# Editing a nanobody against an Aurantimonas toxin

The site on this toxin from Aurantimonas sp. 22II-16-19i mixes tyrosine rings and prolines with glutamines and charged side chains. A binder must cover the nonpolar surfaces without leaving buried polar groups unpartnered.

Target sequence, possibly one domain of the toxin: MKIAWSDEKDAILKQQYGFGFDRVVVALSAERLLDERAHPNRVRYPHQYQWIVEIDGYAWVVPFVRRADGVFFKTMYPSRKATKHYLESRK

Starting nanobody sequence: QVQLVESGGGSAQPGGSLRLSCAVSGSIDNIESGGWFRQAPGKQRELVARILSTPGNTNYADSVKGRFTISRDNGWNTVYLQSNSLKPEDSAVYYCNVLQETPDGFGVYNYWGQGTQVTVSS

Predicted starting complex, target first:
Amino acid sequence: MKIAWSDEKDAILKQQYGFGFDRVVVALSAERLLDERAHPNRVRYPHQYQWIVEIDGYAWVVPFVRRADGVFFKTMYPSRKATKHYLESRK
Amino acid sequence: QVQLVESGGGSAQPGGSLRLSCAVSGSIDNIESGGWFRQAPGKQRELVARILSTPGNTNYADSVKGRFTISRDNGWNTVYLQSNSLKPEDSAVYYCNVLQETPDGFGVYNYWGQGTQVTVSS
């Protein structure tokens, strides 16, 4: 599976968060993938999905487009809702 | 809509302290993070500190670690930056930033204040 992203977007994310898409790849390799979801707006974004990954104890949402030979990351952002749902209190 | 108003800027001597405040109002549900950025003349805006909704989850620029502390109240009504041991290179316009998750959970709204000037002189 090939993973790709825009270098321009990655630079913007590094300025915003202090890190970029490479941390998502590290999380995936460390088996920190928490979930995968389809975009709820199927009419506007029929080929867009998102991964939920754990980075430093917090859940990050990573929207991507599925390609024939892999995925293309669109962006990433931290999510309190995902952190609460996937990483806090179970049972 | 979220509105941000910064305060607490001004002049300080080297080694002094300032406490910056960012008043957050409007529709403040689903705020994911608050942050302080700064921009000196002729330079790009840079991250100073960020705080997430989970308490204790903070991140700092290397240039301010150990000197600056970001905090917030539980309700996201105010985000603070306690700026200690100030240096002339800390002189900049400081901007408050807030990220709010969109209702569908597939993006964020990005809000910025108008900025507050910090000037550190000898």
């Amino acid at each position: 599976m090939k993973i790709a992203w825009s270098d321009e977007k990655d630079a913007i994310l590094k300025q915003q968060y202090g890190f970029g898409f490479d941390r998502v790849v590290v999380a995936l390799s460390a088996e920190r993938l928490l979930d995968e979801r389809a975009h709820p707006n199927r009419v506007r974004y029929p080929h867009q999905y998102q991964w939920i990954v754990e980075i430093d104890g917090y859940a990050w949402v990573v929207p991507f487009v599925r390609r024939a030979d892999g995925v293309f990351f669109k962006t990433m952002y931290p999510s309190r809702k995902a952190t609460k749902h996937y990483l806090e209190s179970r049972k | 809509q979220v509105q941000l108003v910064e305060s607490g800027g001004g002049s300080a001597q080297p080694g002094g302290s300032l406490r910056l405040s960012c008043a957050v109002s409007g529709s403040i549900d689903n705020i994911e993070s608050g942050g302080w950025f700064r921009q000196a003349p002729g330079k790009q805006r840079e991250l100073v500190a960020r705080i997430l909704s989970t308490p204790g989850n903070t991140n700092y620029a290397d240039s301010v670690k150990g000197r600056f502390t970001i905090s917030r109240d539980n309700g996201w009504n105010t985000v603070y930056l306690q700026s200690n041991s100030l240096k002339p290179e800390d002189s900049a316009v400081y901007y408050c930033n807030v990220l709010q998750e969109t209702p569908d959970g597939f993006g964020v709204y990005n809000y910025w204040g108008q900025g507050t000037q910090v000037t550190v002189s000898s």

Every structure and effect reported here is computed rather than measured. Numbering is sequential along each chain and follows no antibody scheme. All edits are in the binder, which initially has no reliably modelled placement on the target.

## p.Glu32His/p.Thr54Asp

The p.Glu32His/p.Thr54Asp mutant looks like a better binder than the start in the prediction. The nanobody now settles with His32 of CDR1 against target Tyr58 and Pro78. Asp54 of CDR2 lies near target Glu88, a like-charge pairing that does not explain the gain. Neither edit can be credited separately, and both carry forward.

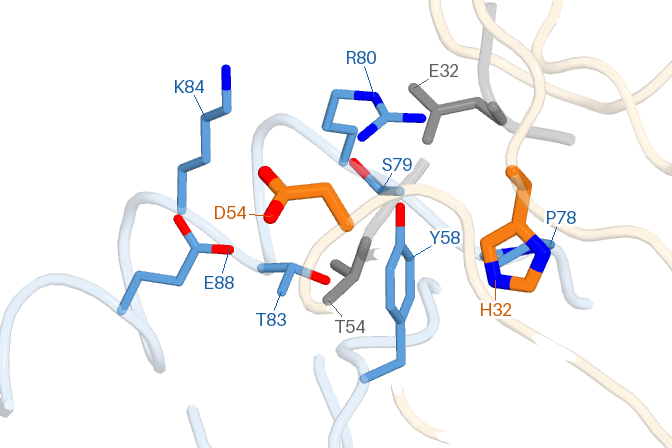
The p.Glu32His/p.Thr54Asp edits, with old side chains gray, new ones orange, and target residues including Tyr58, Pro78 and Glu88 blue. The close-ups each come from a single predicted structure, whose polar contacts are dashed; the text follows the consensus of the predictions, so the two can differ.

## p.Asn30Gly/p.His32Glu/p.Gly56Thr

With p.Asn30Gly/p.His32Glu/p.Gly56Thr, predicted binding outperforms the best design so far. The nanobody shifts, and the restored Glu32 rests against target Pro78 and Ser79 while hydrogen-bonding to the Arg80 backbone. Binder Leu52 gains contact with target Pro78, and binder Ser53 with target Arg80. Neither Gly30 nor Thr56 touches the target consistently, so any contribution from them is probably indirect. All three edits are kept.

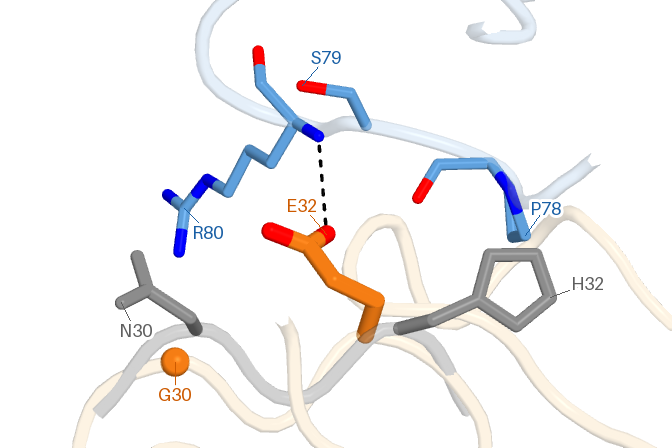
The p.Asn30Gly/p.His32Glu edits beside target Pro78, Ser79 and Arg80, with the old binder superposed on the new pose.

## p.Asp104Asn/p.Gly107Ser/p.Asn110Tyr

In the p.Asp104Asn/p.Gly107Ser/p.Asn110Tyr mutant, predicted recognition is far poorer, and no reliable complex emerges. Before these CDR3 edits, Asp104 hydrogen-bonds to target His39, whereas Gly107 and Asn110 only graze the toxin. Disturbing that bond is one plausible cause.

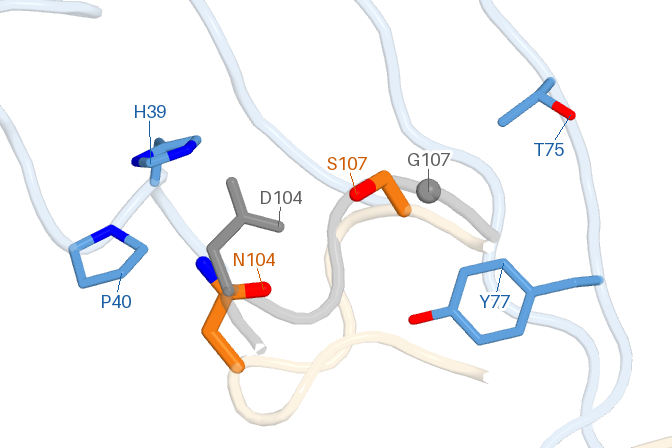
The p.Asp104Asn/p.Gly107Ser edits overlaid on the earlier pose, near target His39, Pro40, Thr75 and Tyr77.

## p.Val108Ala

Following p.Val108Ala, the complex is predicted to be far less stable. Val108 lies against target Tyr77, and with alanine the nanobody's placement becomes uncertain. In this background, valine's two methyl groups probably provide needed cover for the ring.

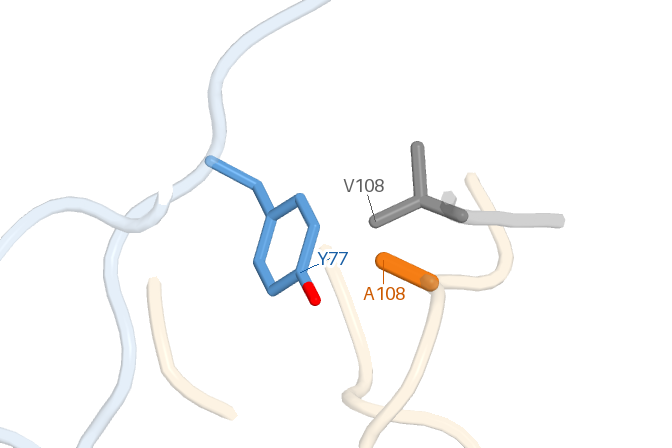
The p.Val108Ala edit beside target Tyr77.

## p.Phe106Leu

The binder with p.Phe106Leu is a far weaker predicted hit than the best design so far. Phe106 occupies a pocket lined by target Ala38, His39, Pro40, Gln48, Tyr49, Gln50 and Pro63. Leucine yields no dependable complex, suggesting that a smaller, branched hydrophobe cannot replace the flat ring.

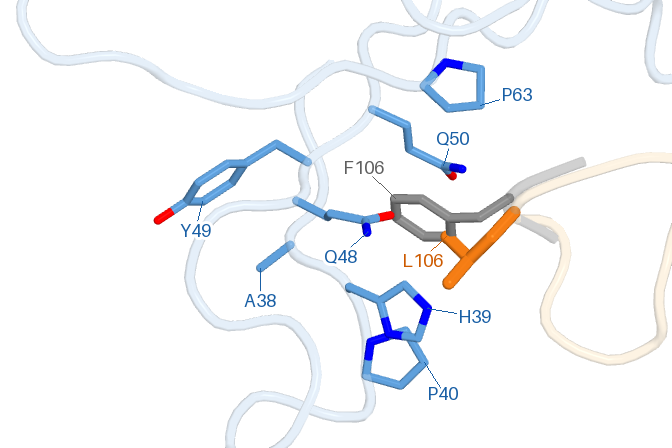
The p.Phe106Leu edit overlaid on the earlier pose, near target His39, Pro40, Gln50 and Pro63.

## p.Leu99Ile/p.Phe106Trp

As modelled, p.Leu99Ile/p.Phe106Trp looks neither better nor worse than the best design so far. Ile99 retains leucine's contacts with target Gln16 and Tyr17. Trp106 occupies the pocket, reaching target Arg37 but leaving Pro63. Hydrogen bonds to target Tyr17, His39 and Tyr77 disappear, perhaps offsetting any benefit of the larger ring. Neither edit is kept.

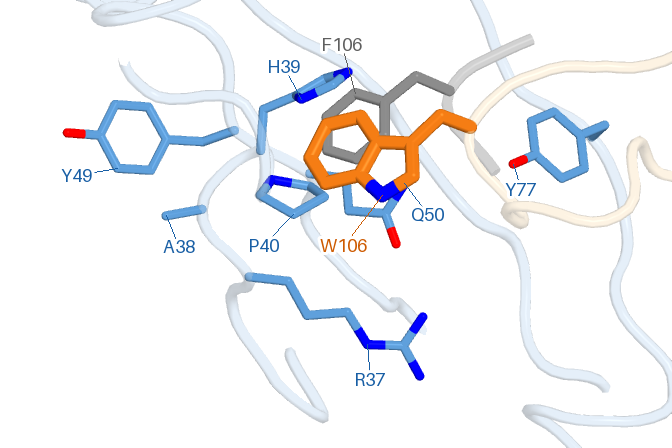
The p.Phe106Trp edit near target Arg37, His39, Pro40 and Gln50.

## p.Asn57Tyr/p.Phe106Trp/p.Val108Ala

Computed binding of p.Asn57Tyr/p.Phe106Trp/p.Val108Ala parallels the best design so far. Where Asn57 only brushes target Asp56 and Tyr58, Tyr57 lies against Tyr58 and hydrogen-bonds to the target Gly57 backbone. Trp106 again reaches target Arg37, and Ala108 still contacts target Tyr77. Because p.Val108Ala alone is so damaging, one or both larger rings apparently compensate. The edits are not retained.

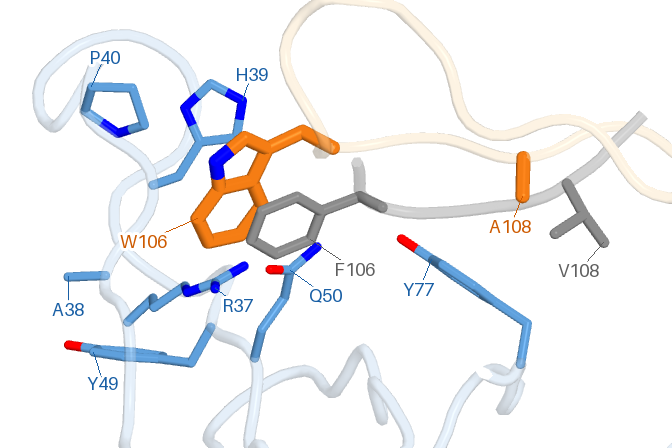
The p.Phe106Trp/p.Val108Ala edits near target Arg37, His39, Gln50 and Tyr77.

## p.Ser53Thr/p.Asp54Arg/p.Phe106Tyr

In the p.Ser53Thr/p.Asp54Arg/p.Phe106Tyr mutant, modelled recognition is far poorer, with no trustworthy placement. Beforehand, Ser53 contacts target Arg80, and the Asp54 backbone hydrogen-bonds to target Tyr58. Arg54 might repel target Arg80, or the Tyr106 hydroxyl might fit the pocket poorly, but these effects cannot be separated.

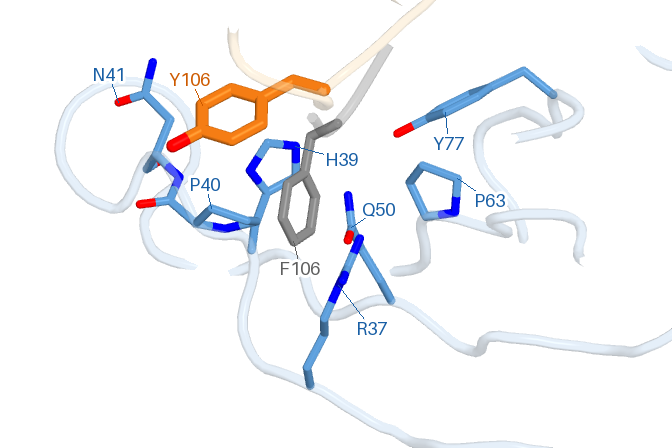
The p.Phe106Tyr edit near target His39, Pro40, Gln50 and Pro63.

## p.Ser33Gly/p.Arg50Lys/p.Leu99Val

Following p.Ser33Gly/p.Arg50Lys/p.Leu99Val, the predicted complex is far less stable and loses its defined arrangement. All three original residues border target Tyr17: Ser33 grazes it, Leu99 rests on it, and Arg50 both contacts it and hydrogen-bonds to its backbone. Shortening them together probably undermines this patch.

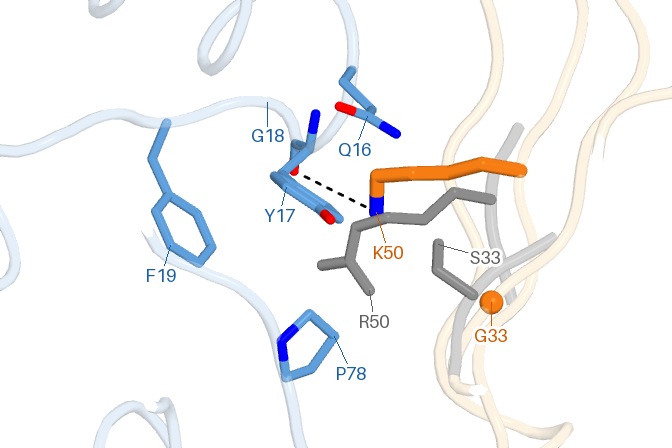
The p.Ser33Gly/p.Arg50Lys edits near target Gln16, Tyr17 and Pro78.

## p.Leu99Tyr/p.Phe106His

The binder with p.Leu99Tyr/p.Phe106His is a far weaker computed hit, lacking a credible docking position. Tyrosine may crowd target Gln16 and Tyr17 where leucine fits, while histidine offers phenylalanine's pocket a smaller, more polar ring. Either edit could be responsible.

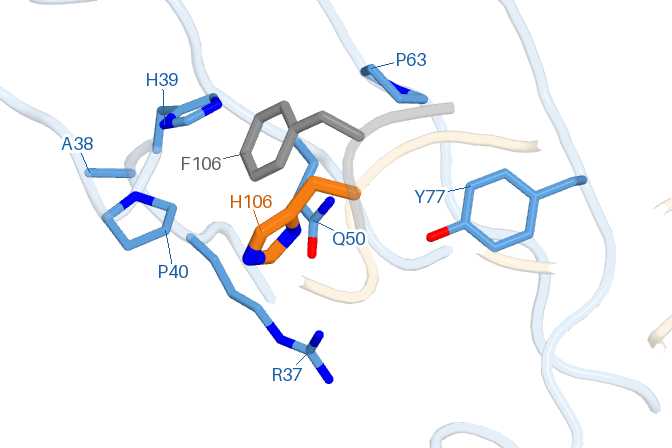
The p.Phe106His edit overlaid on the earlier pose, near target His39, Pro40, Gln50 and Pro63.

## p.Ser53Tyr/p.Asp104Asn

The p.Ser53Tyr/p.Asp104Asn mutant looks like a worse binder in the prediction than the best design so far. Tyr53 keeps serine's contact with target Arg80 and adds a hydrogen bond, but Asn104 disengages from target His39. That loss plausibly outweighs the new bonds, which also include links to target Tyr77 and Ser79.

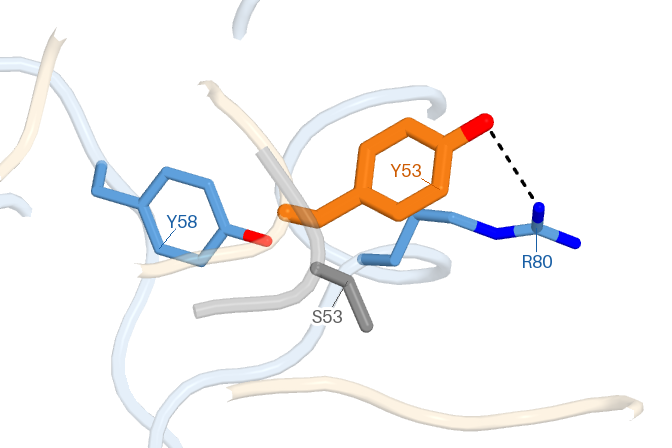
The p.Ser53Tyr edit beside target Tyr58 and Arg80.

## p.Arg50Gly/p.Asn59Asp/p.Phe106Tyr

Predicted binding of p.Arg50Gly/p.Asn59Asp/p.Phe106Tyr greatly underperforms the best design so far, and its geometry is uncertain. Binder Arg50 and Asn59 both hydrogen-bond to the target Tyr17 backbone, and neither replacement has a side-chain donor. Tyr106 again accompanies other edits, leaving its own effect unresolved.

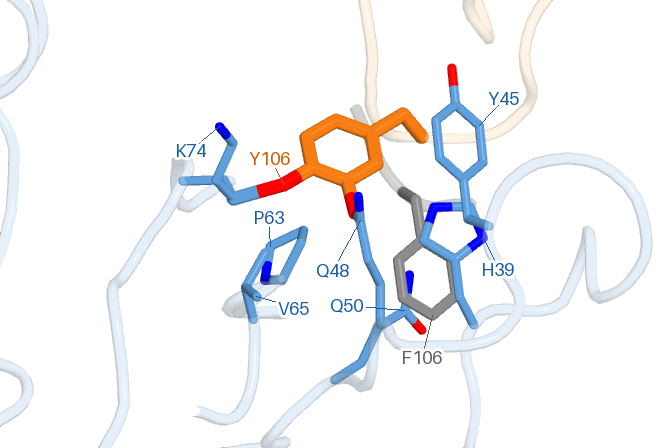
The p.Phe106Tyr edit near target His39, Tyr45, Gln48 and Pro63.

## p.Asp54Lys/p.Asn57Leu

In the p.Asp54Lys/p.Asn57Leu mutant, computed recognition is poorer. Both new residues touch target Tyr58, but the backbone hydrogen bond from binder position 54 disappears, as does the bond from binder Asn97 to target Gln16. The added nonpolar contact apparently does not repay these losses.

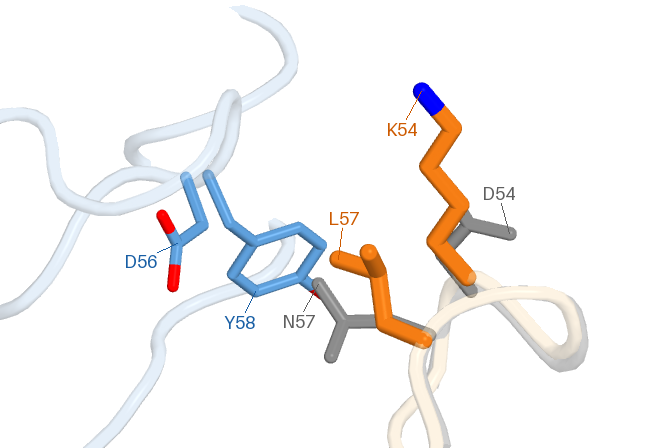
The p.Asp54Lys/p.Asn57Leu edits beside target Asp56 and Tyr58.

## p.Asp104Asn

Following p.Asp104Asn alone, the modelled complex is far less stable. Asn104 loses aspartate's hydrogen bond to target His39 and merely skims Pro40, while binder Phe106 loses target Gln48 and Pro63. Since the two side chains are similar in size, the carboxylate probably matters, accepting a bond from histidine and helping seat the nearby ring.

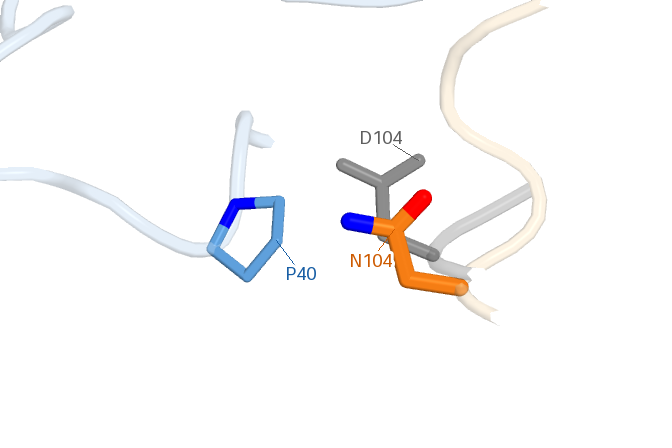
The p.Asp104Asn edit beside target Pro40, with the old binder superposed on the new pose.

## p.Asp54Trp/p.Asn59Met

The binder with p.Asp54Trp/p.Asn59Met is a weaker predicted hit than the best design so far. The nanobody moves, bringing Trp54 against target Thr83, Lys84 and Glu88, and Met59 against target Asp56. The original residues' hydrogen bonds to target Tyr58 and Tyr17 vanish along with contacts to Pro78, seemingly an unfavorable exchange.

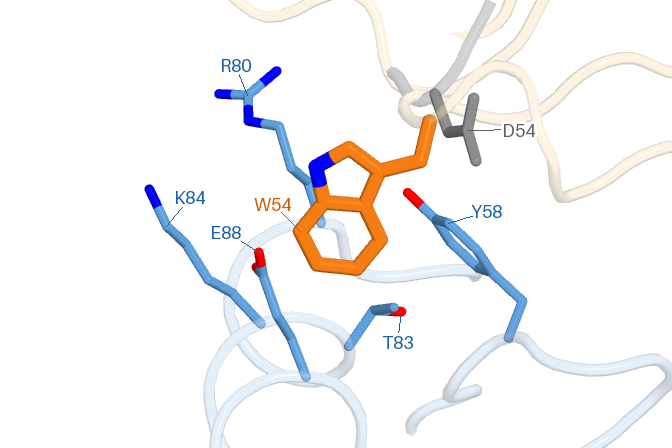
The p.Asp54Trp edit near target Tyr58, Thr83, Lys84 and Glu88.

## p.Asn57His

As computed, p.Asn57His looks like a far better binder than the best design so far. His57 turns a glancing contact with target Tyr58 into close packing. Binder Asp54 also gains contact with target Arg80, although binder Asn59 loses its bond to target Tyr17. Tyrosine and leucine also reach Tyr58, without a net gain in their combined mutants, so that contact alone may not explain the result. Histidine's compact, polar ring may fit especially well. The edit carries forward.

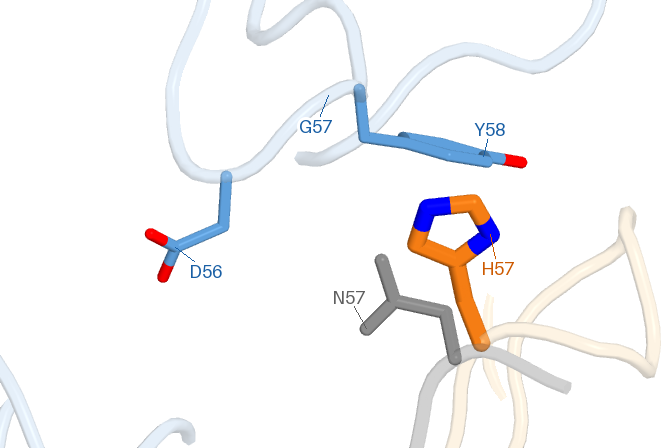
The p.Asn57His edit beside target Asp56, Gly57 and Tyr58.

## p.Phe106Leu in the His57 background

With p.Phe106Leu, predicted binding falls far below the best design so far, which now includes His57. Leu106 touches only target His39 and Tyr45, abandoning most of phenylalanine's pocket, and binder Asp104 loses its hold on His39. Binder positions 104 and 106 thus appear to support each other.

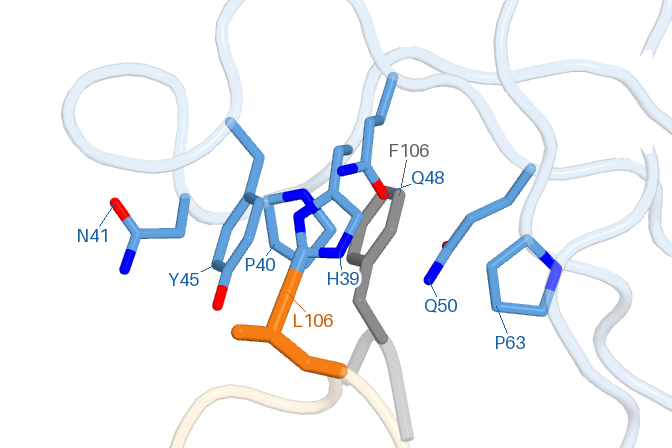
The p.Phe106Leu edit near target His39, Pro40, Tyr45 and Pro63.

## The final design and what the target favors

The best design overall is p.Asn30Gly/p.Thr54Asp/p.Gly56Thr/p.Asn57His, which is predicted to bind far better than the start through a confidently modelled interface.

Final sequence: QVQLVESGGGSAQPGGSLRLSCAVSGSIDGIESGGWFRQAPGKQRELVARILSDPTHTNYADSVKGRFTISRDNGWNTVYLQSNSLKPEDSAVYYCNVLQETPDGFGVYNYWGQGTQVTVSS

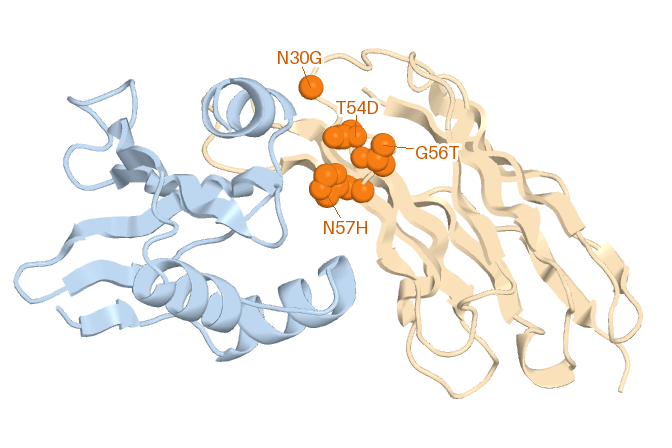
The final complex, with the target pale blue, the binder pale orange, and side chains differing from the start as orange spheres.

In the binder's CDR3, the predictions favor a large nonpolar ring at 106 for the pocket around target His39, Pro40, Gln50 and Pro63. Phenylalanine serves, and tryptophan is tolerated in the combinations tried. They also favor a carboxylate at 104 for target His39, valine at 108 against target Tyr77, and leucine or possibly isoleucine at 99 beside target Gln16 and Tyr17.

In CDR2, they favor histidine at 57 against target Tyr58. With less direct evidence, they support Asp54 beside target Tyr58 and Arg80, and Arg50 and CDR1's Glu32 as hydrogen-bond partners for the target backbone.

The predictions disfavor leucine at binder position 106, asparagine at 104 and uncompensated alanine at 108. Combined edits also suggest avoiding histidine or tyrosine at 106, positive or bulky residues at 54, and shorter side chains around target Tyr17.